Mutating a minibinder against a restriction modification system DNA specificity subunit

The target is the DNA specificity subunit of a Lactobacillus amylovorus restriction modification system, or possibly one domain of it.

Target sequence: MIKKFDEVFVDKTRLGKKIPKEEYKKKGKYIIIDQGKDKIAGFTDNEDGIFTDVPTIIFGDHTRIIKYIDKPFFLGADGVKVLKSKINNANYKYLYYALKAAYIPNTGYNRHFKWLKKVSINYPSFEKTKTNC

Starting minibinder: MSEEEREARKARRRLIRLAKILIKKVAGNPTLKAQAEAVLAMIEENRGTIDDFIDALDDVASLVPDRKFYDKFYNALFLVENGIFDESAIRALQ

A model of the two together, with the target as the first chain:
Amino acid sequence: MIKKFDEVFVDKTRLGKKIPKEEYKKKGKYIIIDQGKDKIAGFTDNEDGIFTDVPTIIFGDHTRIIKYIDKPFFLGADGVKVLKSKINNANYKYLYYALKAAYIPNTGYNRHFKWLKKVSINYPSFEKTKTNC
Amino acid sequence: MSEEEREARKARRRLIRLAKILIKKVAGNPTLKAQAEAVLAMIEENRGTIDDFIDALDDVASLVPDRKFYDKFYNALFLVENGIFDESAIRALQ
């Protein structure tokens, strides 16, 4: 079934605490996820403000990079969007690959989340997955 | 007034201030100035959602050739989007 982005996803970015880039450590208790190419941008020993509602999908607002994160984390510097699904018991691996396959235009060094929000998601039911062959 | 309406009014007031900062930044470019003024009018007349206003401001700000200004402006927009209204982001633009 084809669903609009806002039928599938909700932005939960405000529930995570951001760590300034100058505070990233090479070792620590908790991972930091930013919009850069590395899956893990750094570490922190901060205890307060960790995002725990995992798994989740991360979108880089300037980079268009999509990440799947299944461990509690802190947000890095600016540009990170944290996405949860409105679908009960959603298959987050499926959703991750669906977003990675979607076309997001590169409009330069600017916000891209507005384009991600225009993407349609094919989220098949279990029964429809069996019959689509 | 509900908490949601109160927060939305805070966000809109912050976005009006950011729009005015942007207009001042681009005053030497008639095309960008006109675009920024149109966005200010849209926000002041409440012709859209908070997300619409943020996206409209980013569209104009991203065309400013000063990358340091744009990064600061984006940060200010990002904080508003996430309900954070501290003054340090505004001071960084001035």

All structures and binding effects here are computed predictions, not measurements.

Variant 1. N82Q gives a predicted gain over the starting design. N82, on binder helix 4, rests against target R14 and hydrogen bonds to its backbone. Glutamine keeps both interactions and adds a hydrogen bond to target D11, probably because its extra methylene lets the amide reach farther. This variant becomes the incumbent.

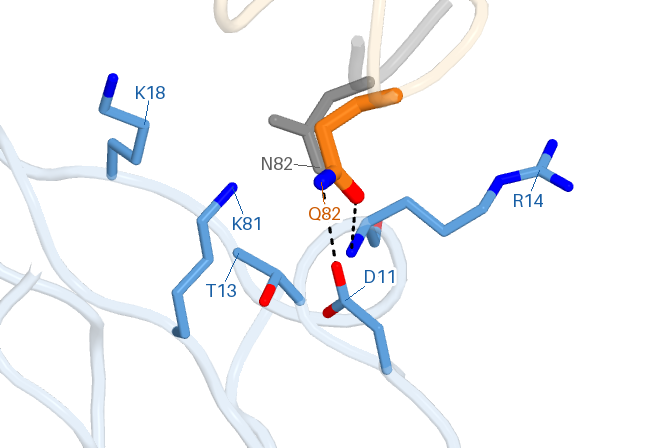
N82Q near target D11, R14 and K81, with the old side chain in gray, the new one in orange and target residues in blue. In every panel, a dashed line is a polar contact in that particular model; the text counts only contacts that most of the models share.

Variant 2. The pair D58Y and D59E is computed to be strongly unfavorable. Both positions lie on binder helix 3, where D58 sits against target R111 and hydrogen bonds to its backbone, and D59 forms a salt bridge with target K114. The variant cannot be placed reliably on the target. Trading a small acid for an aromatic ring is more drastic than lengthening an acid, but the effects cannot be separated here. Both mutations are dropped.

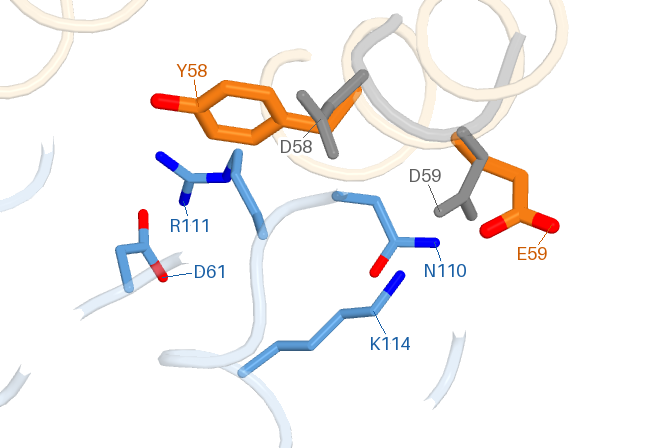
D58Y and D59E overlaid on the incumbent's pose, near target D61, N110, R111 and K114.

Variant 3. D71S with F78I brings a large predicted loss. On helix 4 of the incumbent, D71 only grazes target Y109, while F78 lies against target T13 and K18. The mutations remove a charge and replace a flat ring with a branched aliphatic group. No trustworthy pose emerges to show which matters, and neither is kept.

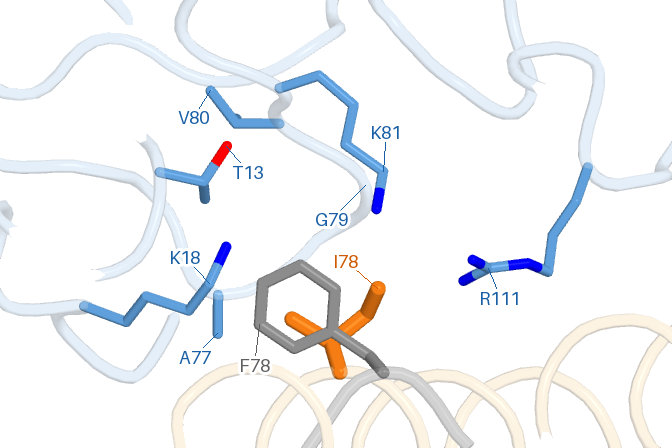
F78I, with target T13, K18, G79 and K81 among the residues drawn.

Variant 4. Combining D58H and Q82T is computed to be highly unfavorable. Histidine replaces the carboxylate beside target R111, and threonine is probably too short for the hydrogen bonds that Q82 makes to target D11 and the R14 backbone. Either could be responsible, since the binding pose is too uncertain to interpret. The incumbent stands.

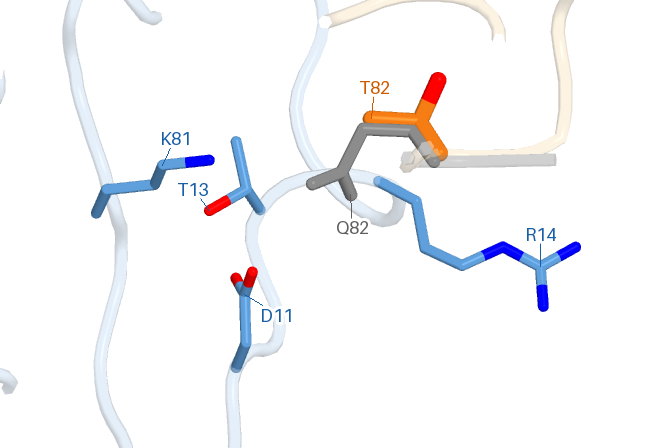
Q82T overlaid on the incumbent's pose, near target D11, T13, R14 and K81.

Variant 5. F78S is computed to be favorable. The phenyl ring's contact with target T13 and K18 disappears, and the serine has no stable partner of its own. However, binder Y74 and N75 now lie against target D78, so removing bulk may let helix 4 settle closer to that loop. The ring appears dispensable, although this does not reveal which mutation hurt variant 3. F78S joins N82Q in the incumbent.

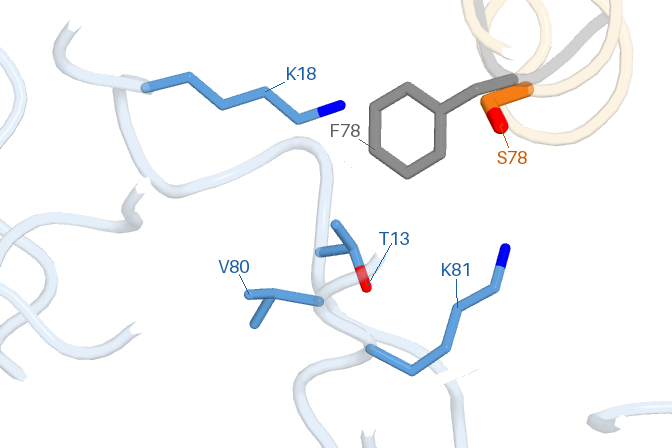
F78S near target T13, K18, V80 and K81.

Variant 6. For D58R, the predicted loss is large. Aspartate suits this site because it can accept a hydrogen bond from the backbone of target R111 and complements that residue's charge. Arginine cannot act as that acceptor and brings a long, positive side chain next to another. No credible pose is found, and D58 stays.

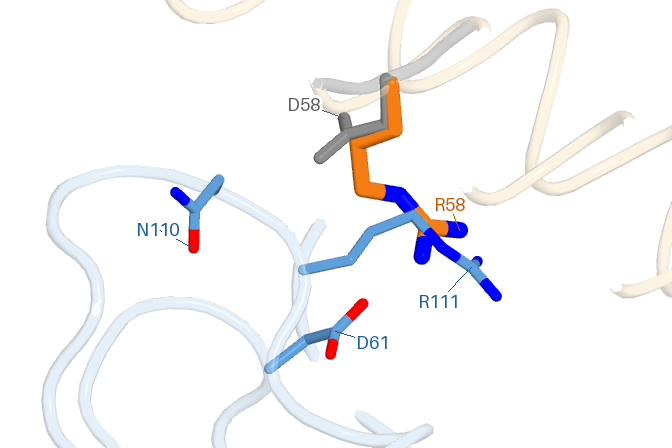
D58R overlaid on the incumbent's pose, beside target D61, N110 and R111.

Variant 7. D58L and R67A together produce a steep predicted loss. Leucine has no polar group for the target R111 backbone, and alanine removes most of the helix 4 side chain that leans on target Y109. With the pose unresolved, the loss cannot be divided between them. The pair is discarded.

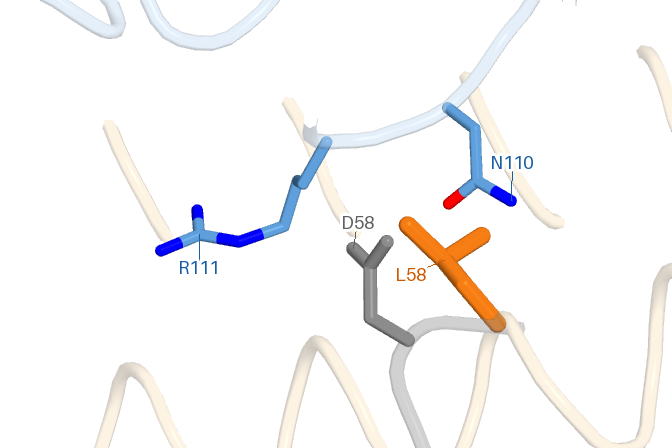
D58L beside target N110 and R111.

Variant 8. D58L alone is computed to be strongly unfavorable. Leucine still touches target R111, but the backbone hydrogen bond is gone. Elsewhere on helix 3, D51 loses its salt bridge to target K117, I54 leaves target R111 and D55 leaves target K114. A new salt bridge from binder D59 to target R111 and a hydrogen bond from binder D71 to target Y109 do not compensate. The aspartate thus seems to position the whole helix, and its replacement could by itself account for variant 7. The incumbent is unchanged.

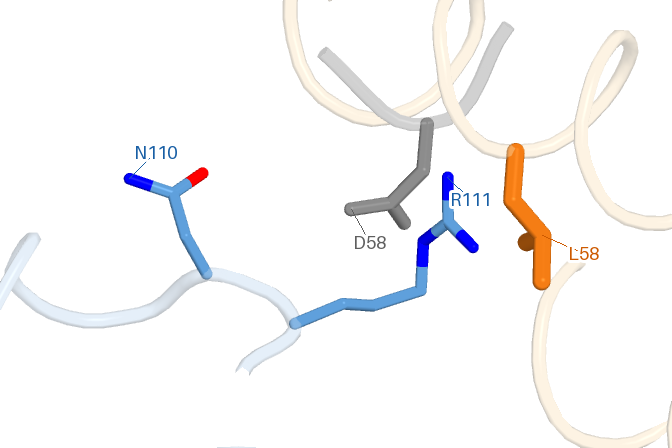
D58L as a single mutation, beside target N110 and R111.

Variant 9. A large predicted loss follows from Y74S. Y74, on binder helix 4, hydrogen bonds to target D61 and nestles among target D61, H62, D78, G79 and R111. Serine offers only a hydrogen bond to target D78. Binder S78 picks up a hydrogen bond to target R111, but binder I54 and D55 lose their interactions with that arginine. A hydroxyl without the ring probably can neither fill the site nor reach target D61. Y74 is retained.

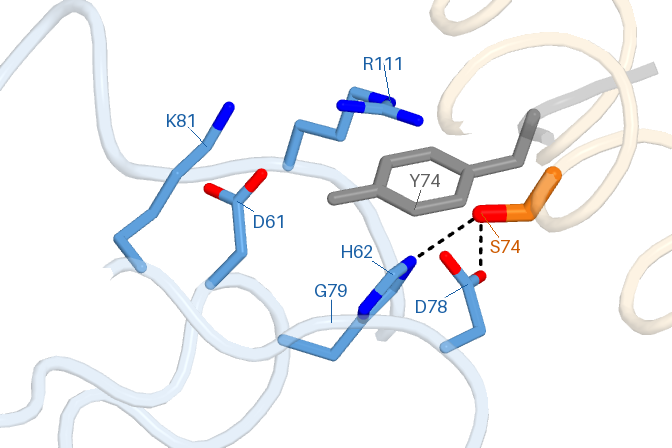
Y74S among target D61, H62, D78, G79 and R111.

Variant 10. Y74K is computed to be very unfavorable. Lysine might in principle pair with target D61 or D78, yet the variant has no dependable pose. It lacks the broad face of tyrosine and would put a positive charge near target R111. Together with the serine result, this suggests that the site needs the ring's shape as well as a polar tip. The mutation is dropped.

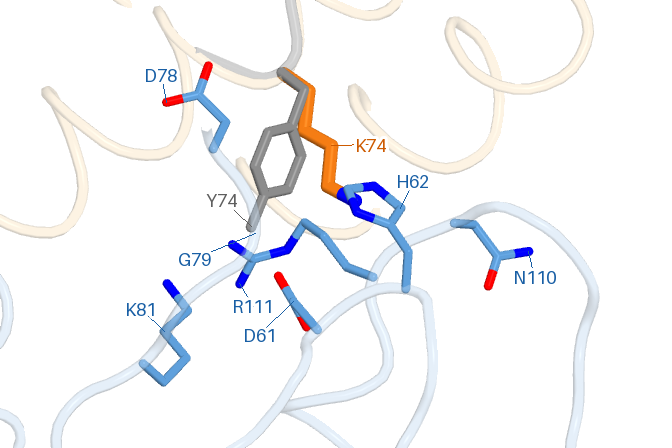
Y74K overlaid on the incumbent's pose, among target D61, H62, D78, G79 and R111.

Variant 11. D55N yields a predicted gain. This helix 3 residue gives up its salt bridge to target R111 but stays against target K114, while binder S78 gains a hydrogen bond to target R111. With the binder acids D58 and E81 already nearby, the arginine may not need another negative charge and may be freer to meet the serine. D55N is carried forward.

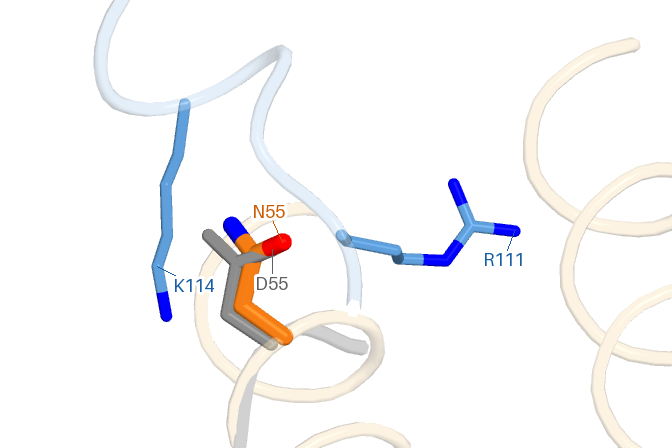
D55N near target R111 and K114.

Variant 12. R47K is computed to be essentially neutral. The position lies in a binder loop, and neither side chain makes lasting contact with the target. Little effect is expected from swapping one positive residue for another there, and the incumbent keeps R47.

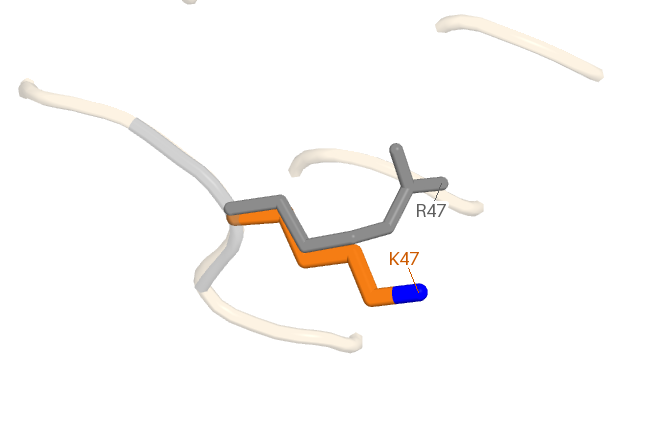
R47K, with no target residue close enough to be drawn.

Variant 13. With Y70Q comes a large predicted loss. Y70, on binder helix 4, lies against target H62 and Y109 and hydrogen bonds to the histidine. Glutamine keeps only the contact with Y109, and the binder shifts. Binder N55, D58 and D71 form new hydrogen bonds to target R111, H62 and Y109, respectively. However, binder D51 loses its salt bridge to target K117, and both binder N55 and D59 let go of target K114. The rigid phenol probably holds the pose by spanning the target's histidine and tyrosine. Y70 stays.

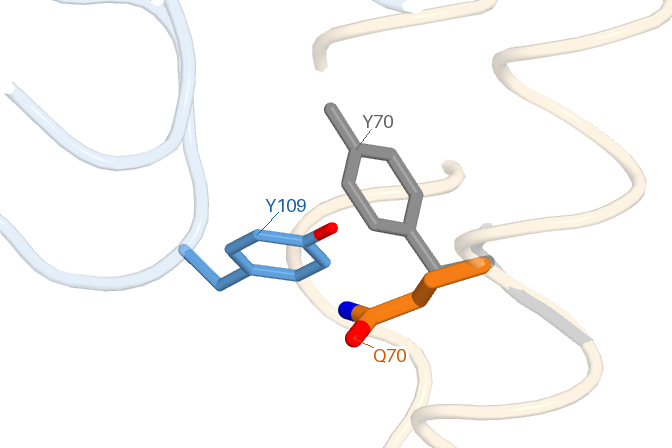
Y70Q beside target Y109, with the old binder overlaid on the new pose.

Variant 14. L63K plus S88A is computed to be favorable. Neither position, on binder helices 3 and 5 respectively, has a persistent target contact before or after. Binder Q82 recovers its hydrogen bonds to target D11 and the R14 backbone, which had lapsed in the incumbent, while binder Y74 loses touch with target D78. An indirect effect on the binder's helices is possible, but the contacts do not explain how the gain arises or which mutation supplies it. Both enter the incumbent.

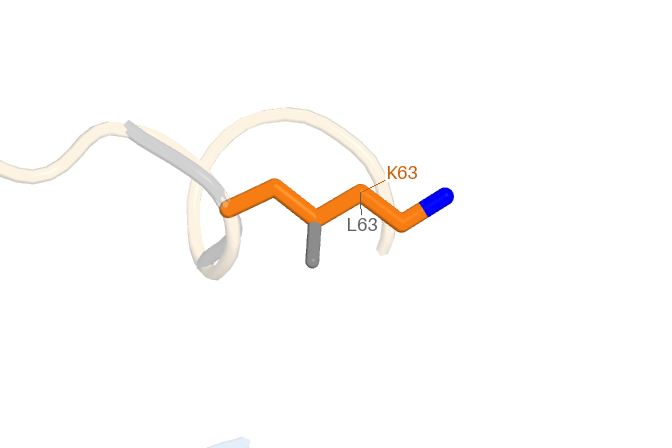
L63K, with no target residue near enough to be shown.

Variant 15. A92K leaves predicted binding about the same. Like the alanine it replaces on binder helix 5, the lysine does not steadily engage the target, so its added charge has no evident partner there. It is not adopted.

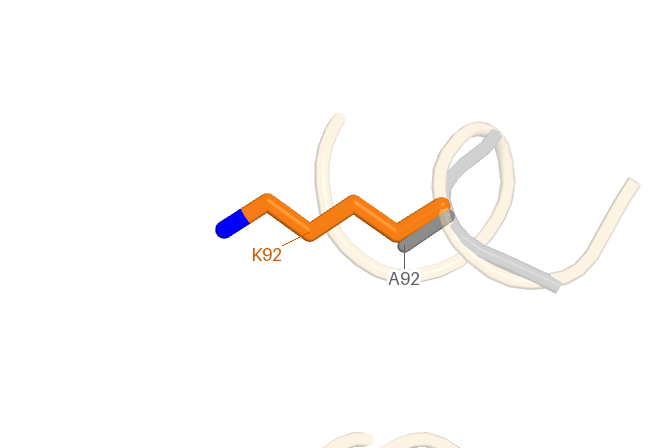
A92K, with no target residue within drawing range.

Variant 16. D58Y on its own gives a large predicted loss. In this incumbent, D58 makes a salt bridge with target R111 as well as the backbone hydrogen bond. Tyrosine lies against the arginine but supplies neither. As with leucine, binder residues 51, 54 and 55 lose their respective contacts with target K117, R111 and K114. Binder D71 gains a hydrogen bond to target Y109 and binder Q82 touches target T13, without making up the difference. The shared pattern suggests that mere contact cannot replace the carboxylate. D58 is kept.

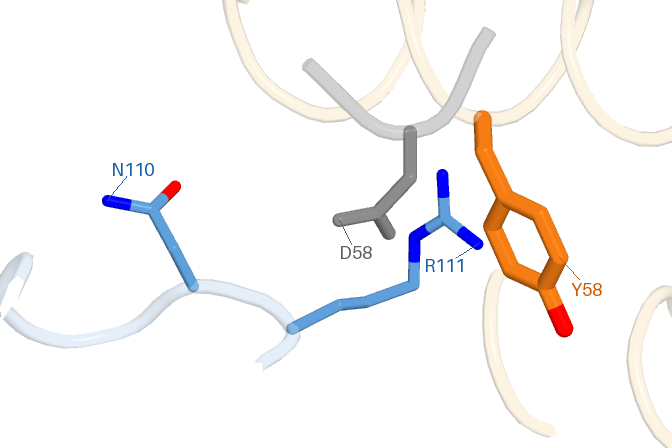
D58Y beside target N110 and R111.

The best design is variant 14, which carries D55N, L63K, F78S, N82Q and S88A. It has a confidently modelled interface and a large predicted gain over the start.

Final sequence: MSEEEREARKARRRLIRLAKILIKKVAGNPTLKAQAEAVLAMIEENRGTIDDFINALDDVASKVPDRKFYDKFYNALSLVEQGIFDEAAIRALQ

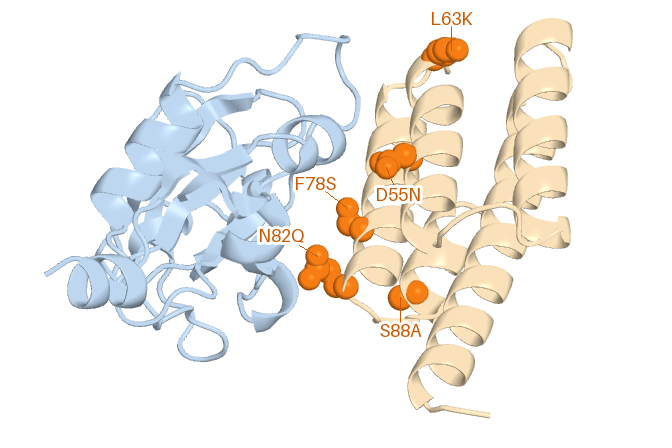
The final complex, with the target in pale blue, the binder in pale orange and side chains that differ from the start as orange spheres.

The predictions favor a binder whose helices 3 and 4 gather around target R111 and the loops bearing target D61, H62 and Y109. Binder position 58 calls for aspartate, which meets both the backbone and the charge of R111; leucine, tyrosine and arginine each bring large predicted losses. Positions 70 and 74 favor tyrosine, combining ring contact with hydrogen bonds to target H62 and D61, respectively. The nonaromatic polar replacements tried there are best avoided.

Around these anchors, the predictions prefer neutral polar side chains: asparagine over aspartate at binder position 55, serine over phenylalanine at 78, and glutamine at 82, long enough to link target D11 and R14. The final model also has salt bridges from binder D51 to target K117 and from binder E81 to target K81 and R111, although E81 lies near the like-charged target D11 and neither binder acid is tested by mutation. Away from the interface, the substitutions at binder positions 47 and 92 are computed to be neutral, and K63 and A88 are supported only as a pair.